# A minibinder against bacterial pyruvate synthase

The surface we are looking at, on bacterial pyruvate synthase, has an exposed β-strand edge beside a helix that carries both hydrophobic and charged side chains. A 70-residue minibinder covers it with a helix, a strand and a trailing loop.

The target: MSYGNVYVAQVSMGADKNQLLKAVIEAENYPGPSLIIAYAPCISHGLKEGMGRSVANEAQAVACGYWHLYRFNPMLKEGGKNPFSLDSKEPTASFRDFIMGQVRYAAIAKQFPDVAEELFNMTEQNAKERYKSYQRLVENKID

The starting binder: DPELRRALEIISAMEELVKNPNSSETREIRLKGGIRYTLIKQPGKLILEIIKDGSNPILNPYFPYDNFLQ

Predicted structure:
Amino acid sequence: MSYGNVYVAQVSMGADKNQLLKAVIEAENYPGPSLIIAYAPCISHGLKEGMGRSVANEAQAVACGYWHLYRFNPMLKEGGKNPFSLDSKEPTASFRDFIMGQVRYAAIAKQFPDVAEELFNMTEQNAKERYKSYQRLVENKID
Amino acid sequence: DPELRRALEIISAMEELVKNPNSSETREIRLKGGIRYTLIKQPGKLILEIIKDGSNPILNPYFPYDNFLQ
């Protein structure tokens, strides 16, 4: 299966259930295979505040720019439309606060304090660059 | 509305898999019309694969789907 013939959406149940619902319905109506990629807290790493707060974590992942929401519908291209839709707004919440609430990232800061700041800065910068790349896809720009 | 009810059933299954740390890594849901839904747990994400008319799976369950558009 070629890359361009698959419906793809990235979603977050705690951040935007209506966008998730839209993506599922669009994927069912798409004449081909579909993938829906949902953010979930990692079970083996967990949340520092416990898994009972998964909905809030799912919302914060998008609000801080750790996770982004989009839909890619190849059928729109056949109608002369941009197949990519960016469904999340520019992040406004603290990326650093979000990752420090996860056991995995907090453990890195404890185990590798000499390099943790640089790693977290790189992780945050990579997330910002990913969002910029999605903005370019909305505008049909190619870098 | 059967389309909406089906979508809500799938979303409910997704919520159950995220909330339950002991749930299986993969769950297949086979519904009417020859559509197969596969839920695949991966680190930090949950993948819903929707396959129609007996088509082969899109990707193996360990492929990093978050790089699909990159």

Every structure and binding outcome here is a computer prediction, with nothing measured at the bench.

The binder's first helix lies over target Met13, Leu20, Leu21, Val24 and Ile25, with salt bridges from binder Arg6 to target Glu28 and from binder Glu15 to target Lys17. Along its third strand and the preceding turn, binder Gly44, Leu46, Leu48 and Ile50 pair through their backbones with target Ala40, Ala38, Ile36 and Ser34, respectively. Its tail reaches target Tyr3 and Leu35.

A script picks the substitutions, all in the binder. We compare each mutant with the template, meaning the best design so far.

## Leu48→Lys/Tyr65→Trp/Phe68→Arg

This mutant is predicted to bind much more weakly, and it cannot be placed reliably on the target. In the template, Leu48 rests against target Ile36, while Tyr65 and Phe68 cover target Leu35. Putting charges into two hydrophobic contacts is a plausible cause, though we cannot separate the substitutions.

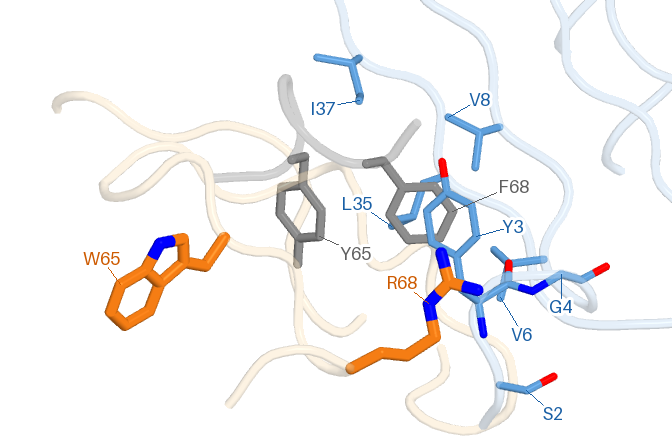
Phe68→Arg and Tyr65→Trp laid onto the template pose near target Tyr3, Val8 and Leu35, with old side chains gray, new ones orange and target residues blue. Only one of the repeated predictions is pictured each time, with dashes for its possible hydrogen bonds; only those that persist from model to model count as bonds in the text.

## Tyr37→Phe/Leu46→Gln/Ile47→Leu

Here the prediction is weaker binding. Phe37 lacks the hydroxyl that bonded to target Glu28. The strand also slips by two residues: Gln46 pairs with target Ala40, binder Leu48 takes over target Ala38, and Leu47 reaches target Trp67. The salt bridge to target Lys17 disappears.

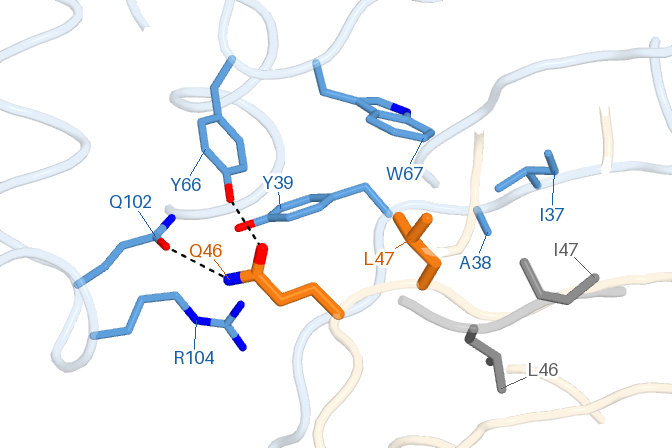
Leu46→Gln and Ile47→Leu near target Ile37, Tyr39 and Trp67, with the old binder laid onto the new pose.

## Lys19→Ala/Lys41→Arg/Ser55→Asp

Predicted binding is about the same, and we keep the template. Position 19 has no lasting contact either way, Arg41 only grazes target Pro41, and Asp55 settles against target Gly32 and Pro33. These look like peripheral changes.

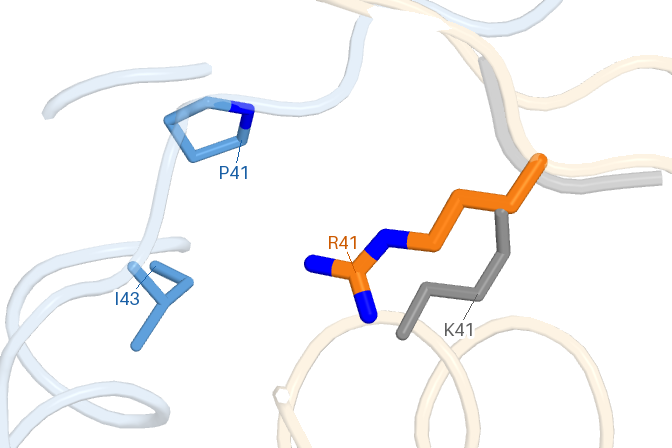
Lys41→Arg beside target Pro41 and Ile43.

## Glu3→Ser/Glu25→Ala/Ile47→Phe

The mutant is expected to bind about as tightly as the template, which stays. Ser3 removes a negative charge near target Glu28 but gives up a hydrogen bond to target Asn29, so the effects may cancel. Phe47 spans target Leu35 and Ile37, and Ala25 is off the interface.

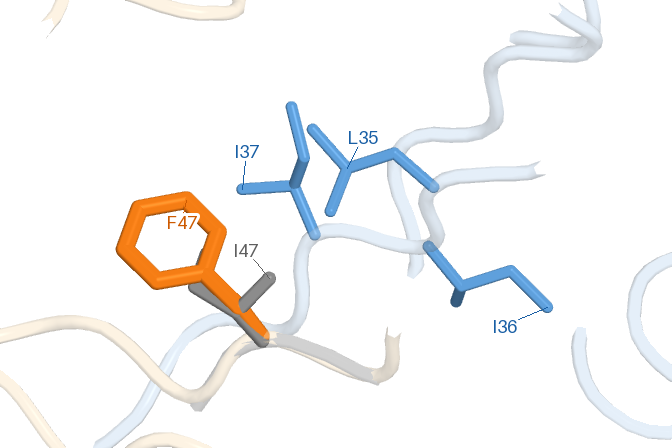
Ile47→Phe beside target Leu35, Ile36 and Ile37.

## Leu46→Val/Lys52→Arg/Leu69→Gln

Predicted binding holds level, so nothing is carried forward. The binder moves, but Val46 stays paired with target Ala38, and Arg52, like the lysine, hydrogen-bonds to the backbone around target Tyr30. Gln69 abandons the aromatic cluster around target Tyr70, suggesting that contact is dispensable.

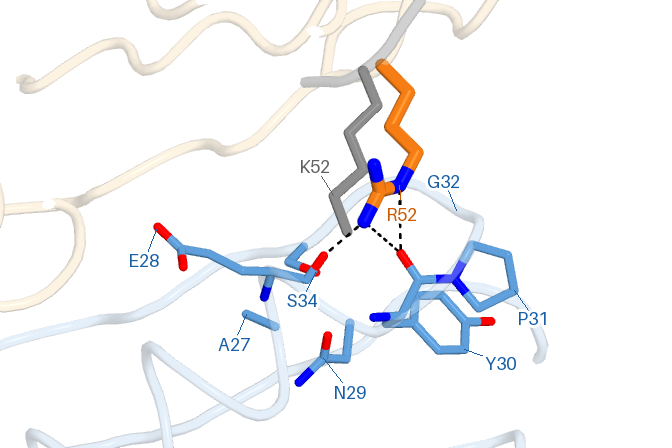
Lys52→Arg near target Glu28, Tyr30 and Pro31.

## Leu4→Asp/Met14→Gln/Leu46→Met

Much weaker binding is predicted, with no trustworthy arrangement of the complex. Leu4 had covered target Leu21, and Met14 target Met13 and Leu20. Polar replacements probably suit that greasy surface poorly, although Met46, in the paired strand, could contribute.

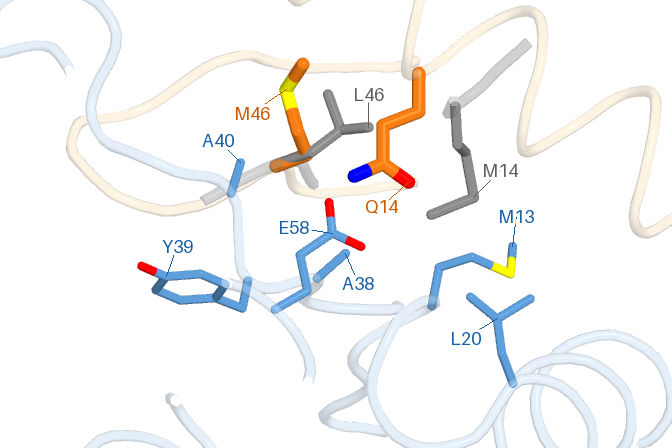
Leu46→Met and Met14→Gln near target Met13, Leu20 and Ala38.

## Met14→Phe/Ile50→Tyr/Asp66→Tyr

This combination is predicted to bind far more weakly. Phe14 trades target Met13 for Ala38, Tyr50 presses against target Ala27 and Glu28, and Tyr66 finds no partner. The salt bridge to target Lys17 is lost, so perhaps the larger rings disturb how the helix sits.

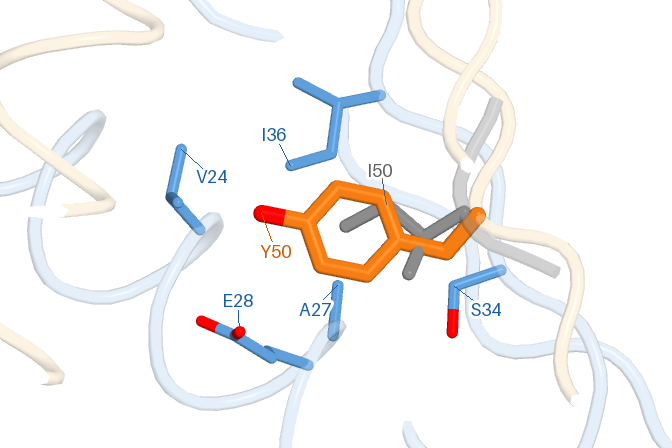
Ile50→Tyr near target Ala27, Glu28 and Ser34.

## Pro43→Lys/Ile47→Ser/Glu49→Lys

We get a prediction of weaker binding. Ile47 and Glu49 had leaned on target Ile37 and Leu35; their replacements only brush the strand, and the binder repositions. Lys43 makes no lasting contact. Losing cover over those hydrophobic side chains may be the cost.

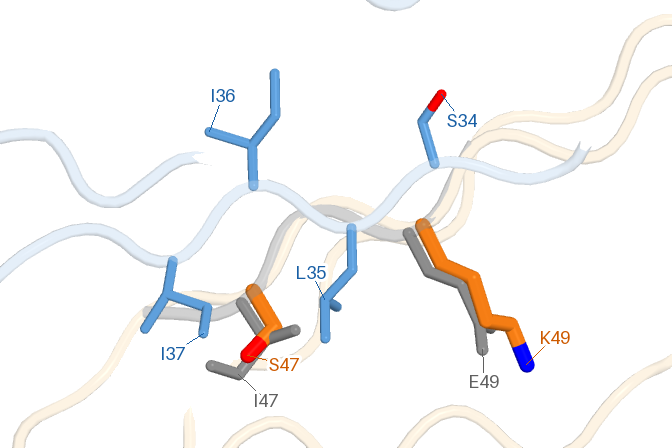
Ile47→Ser and Glu49→Lys along target Ser34 to Ile37.

## Leu59→Met/Phe68→Tyr/Leu69→Met

Binding is predicted to be essentially unchanged, and the template stands. Met59 makes fuller contact with target Leu35, while Tyr68 and Met69 leave the patch around target Tyr3. Apparently the tail's end contributes less than its contacts suggest.

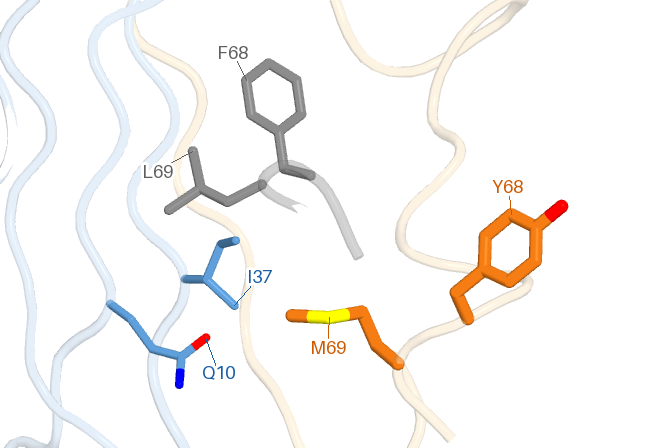
Phe68→Tyr and Leu69→Met near target Gln10 and Ile37, with the old binder laid onto the new pose.

## Arg6→Glu/Ala7→Ile/Ile58→Phe

The mutant is predicted to bind about equally well, so it is not adopted. Glu6 forfeits the salt bridge to target Glu28. Meanwhile Ile7 extends beyond target Val24 to Ile25 and Glu28, and Phe58 adds target Ser34, which may compensate.

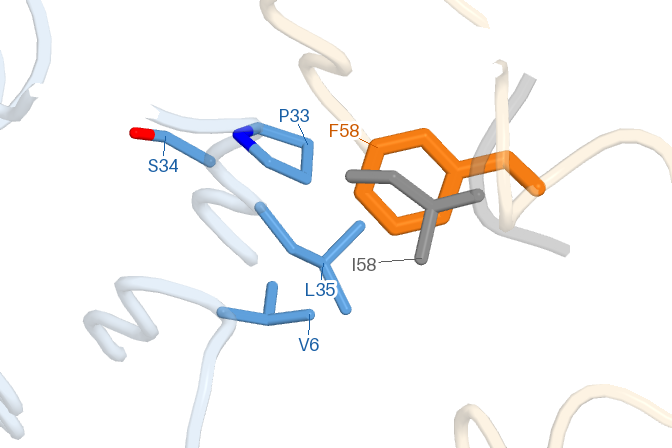
Ile58→Phe against target Val6, Pro33, Ser34 and Leu35.

## Leu8→Lys/Val18→Ala/Leu69→Gly

This mutant is predicted to bind more tightly and becomes the template. Yet each substitution reduces contact: Lys8 leaves target Leu21, Ala18 draws back from target Met13 and Ala40, and Gly69 releases the aromatic cluster. Binder Ala7 does gain target Ile25, but the contacts don't really explain the improvement.

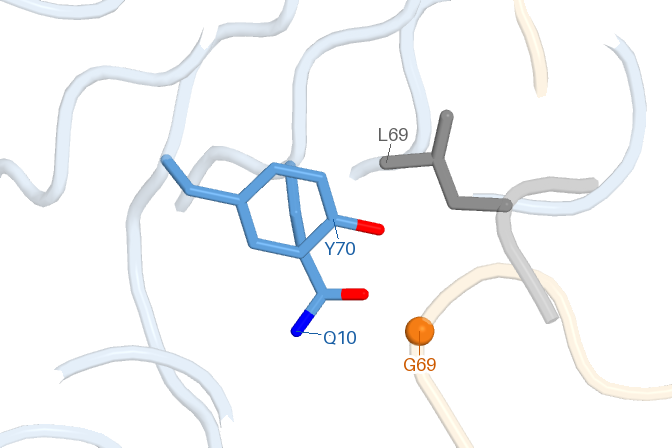
Leu69→Gly near target Gln10 and Tyr70, with the old binder laid onto the new pose.

## Arg6→Asn/Glu15→Arg/Leu46→Gly

The prediction is for much weaker binding. Both helix salt bridges go: Asn6 merely hydrogen-bonds to target Glu28, and Arg15 has the same charge as target Lys17. The strand also slips, with Gly46 pairing to target Ala40. Glycine's poor strand propensity may encourage that.

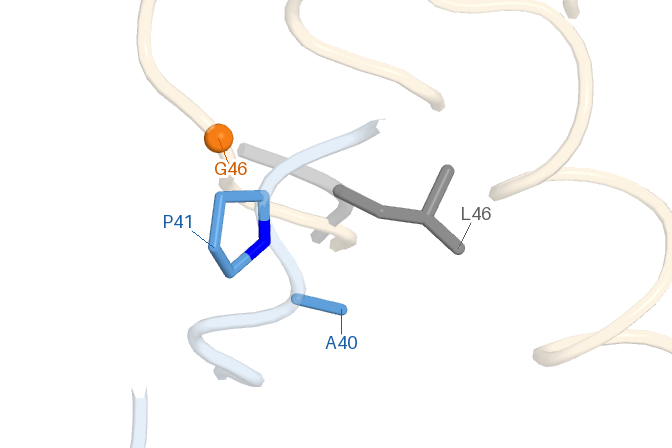
Leu46→Gly near target Ala40 and Pro41, with the old binder laid onto the new pose.

## Ala7→Gly/Leu48→Glu/Phe68→Val

Far weaker binding is expected, and no dependable complex emerges. Gly7 removes the methyl group facing target Val24 and Ile25, and Glu48 replaces the leucine against target Ile36 with a charge. Phe68 has no lasting contact in this template, making the other two likelier causes.

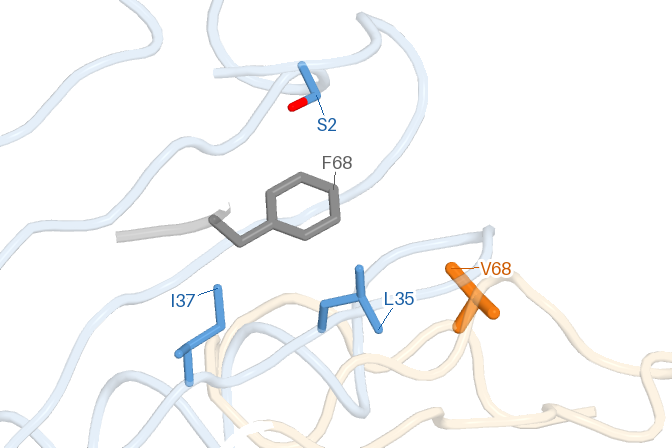
Phe68→Val laid onto the template pose near target Ser2, Leu35 and Ile37.

## Glu3→Arg/Gly33→Pro/Lys41→Arg

These substitutions are predicted to make the binder bind more tightly, and all enter the template. Arg41 now hydrogen-bonds to the backbone of target Ala40 and Pro41. Arg3 gives up the hydrogen bond to target Asn29 and only skims target Glu28, though its charge is complementary. Pro33, off the interface, may stiffen its loop. Arg41 appeared earlier without a gain, so we cannot credit it alone.

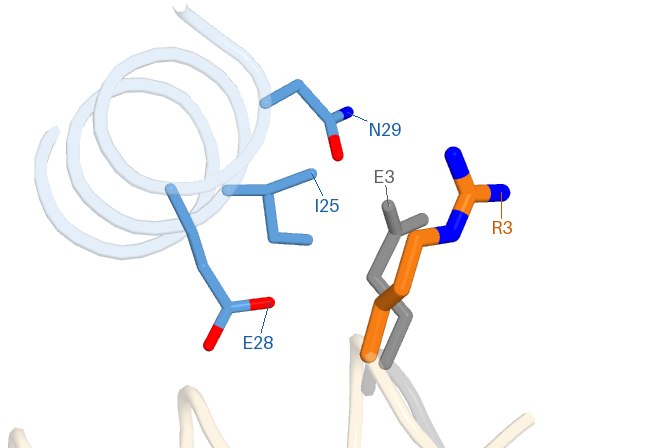
Glu3→Arg near target Ile25, Glu28 and Asn29.

## Tyr37→Thr/Gly44→Asn/Lys52→Phe

The mutant is predicted to bind much more weakly, without a credible docked position. Tyr37 had bonded to target Glu28, Gly44 to target Ala40, and Lys52 to the backbone where the target's helix ends. Threonine is probably too short to stand in, and phenylalanine's ring cannot donate those bonds.

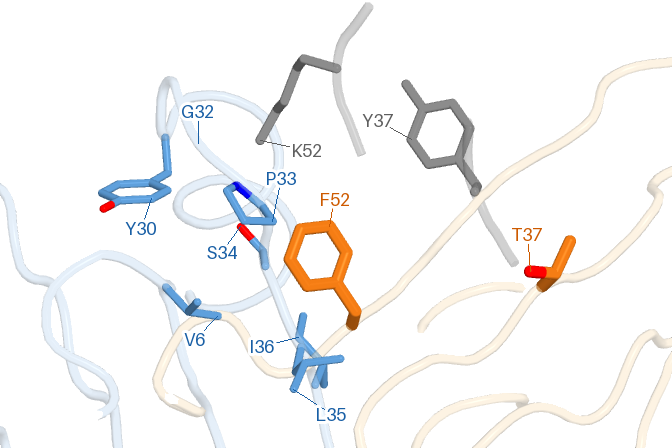
Lys52→Phe and Tyr37→Thr laid onto the template pose near target Tyr30, Gly32 and Ser34.

## Leu46→Pro/Tyr65→Val/Phe68→Trp

Predicted binding is weaker. Proline lacks the amide hydrogen used in strand pairing, and Pro46 slides to target Ala40, while binder Leu48 loses its backbone bond to target Ile36. In the tail, Val65 lets go of target Leu35, and Trp68 moves to target Trp67.

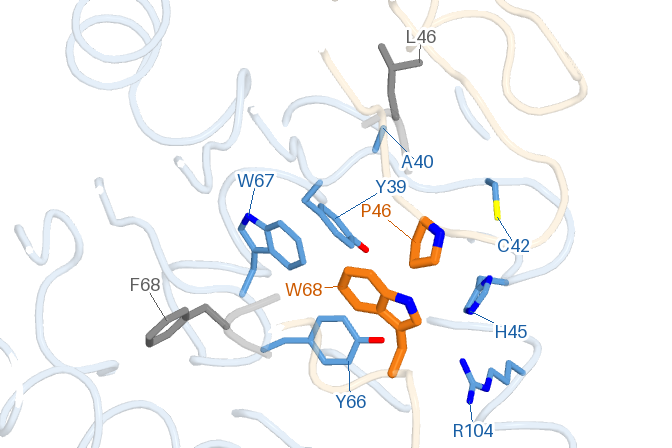
Phe68→Trp and Leu46→Pro near target Tyr39, His45 and Trp67, with the old binder laid onto the new pose.

## Arg6→Glu/Pro64→Ile/Phe68→Tyr

This mutant is expected to bind more weakly. Glu6 turns the salt bridge with target Glu28 into a meeting of like charges. Ile64 gains target Tyr3 and Val8, while Tyr68 loses Tyr3. Glu6 was tolerated earlier alongside Ile7 and Phe58, so its cost may depend on context.

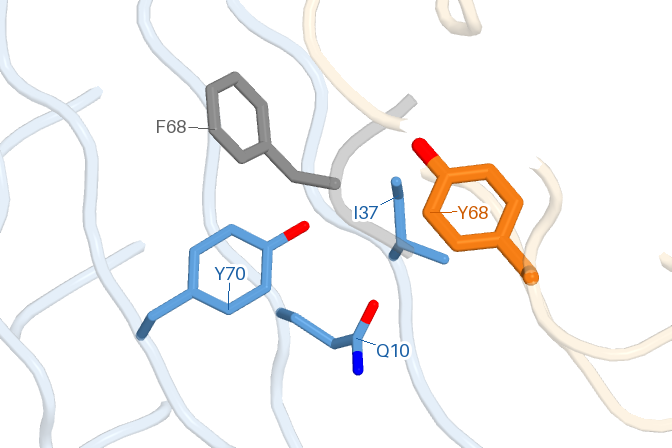
Phe68→Tyr near target Gln10, Ile37 and Tyr70, with the old binder laid onto the new pose.

## Arg6→Lys/Ile11→Met/Lys45→Phe

Weaker binding is the prediction here. Lys6 keeps the salt bridge to target Glu28, Met11 spreads to target Met13 and Lys17, and Phe45 makes a backbone bond to target Ala40. Binder Ile10 loses target Val24 and binder Tyr37 fits less closely against target Glu28, but the contacts give no clear explanation.

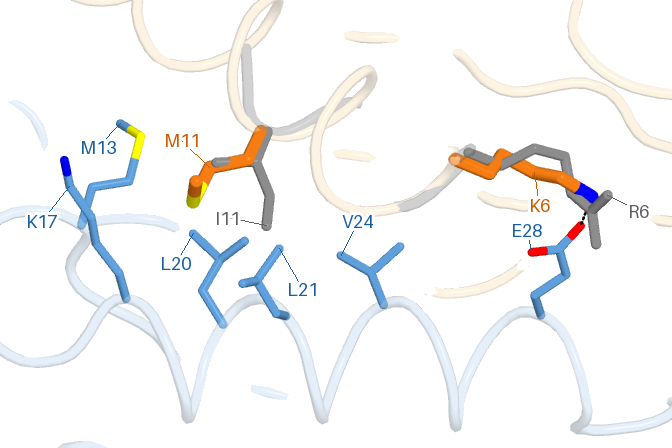
Ile11→Met and Arg6→Lys near target Met13, Leu20, Leu21 and Glu28.

## What this target wants

The best design carries Glu3→Arg/Leu8→Lys/Val18→Ala/Gly33→Pro/Lys41→Arg/Leu69→Gly and is predicted to bind much more tightly than the starting binder, with a confidently modelled interface.

Its sequence: DPRLRRAKEIISAMEELAKNPNSSETREIRLKPGIRYTLIRQPGKLILEIIKDGSNPILNPYFPYDNFGQ

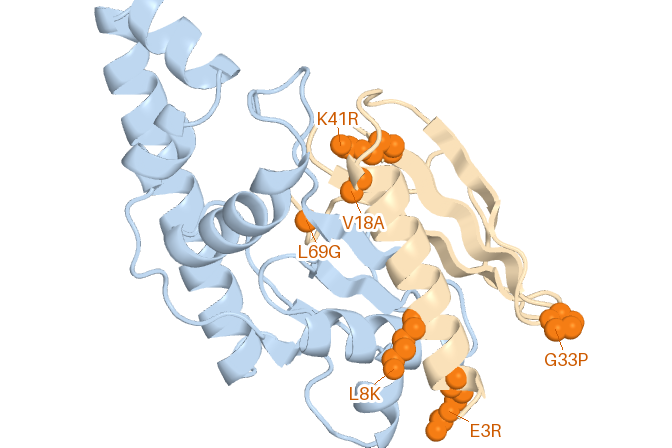
The whole final complex, target pale blue and binder pale orange, with side chains that differ from the start as orange spheres.

Since substitutions always come in groups, these lessons are inferences. The predictions favor a binder strand held in register along target Ser34 to Ala40, with leucine or valine at binder position 46, leucine at 48 against target Ile36, and a hydrophobic residue at 47. Every mutant with a slipped strand or a charge at 48 fares worse.

On the binder's helix, they favor nonpolar side chains at 4, 7, 11 and 14, covering target Leu20, Leu21, Val24 and Ile25. Around these, they favor complementary polar groups: Arg6 and Tyr37 for target Glu28, Glu15 for target Lys17, and lysine or arginine at 52 for the backbone near target Tyr30. Arg41 can add hydrogen bonds at the strand's other end.

The tail is more forgiving, and position 69 needs no side chain. What the predictions warn against is polarity in the hydrophobic contacts, glycine or proline at 46, and added bulk at 14 and 50 together, even when it brings new contacts.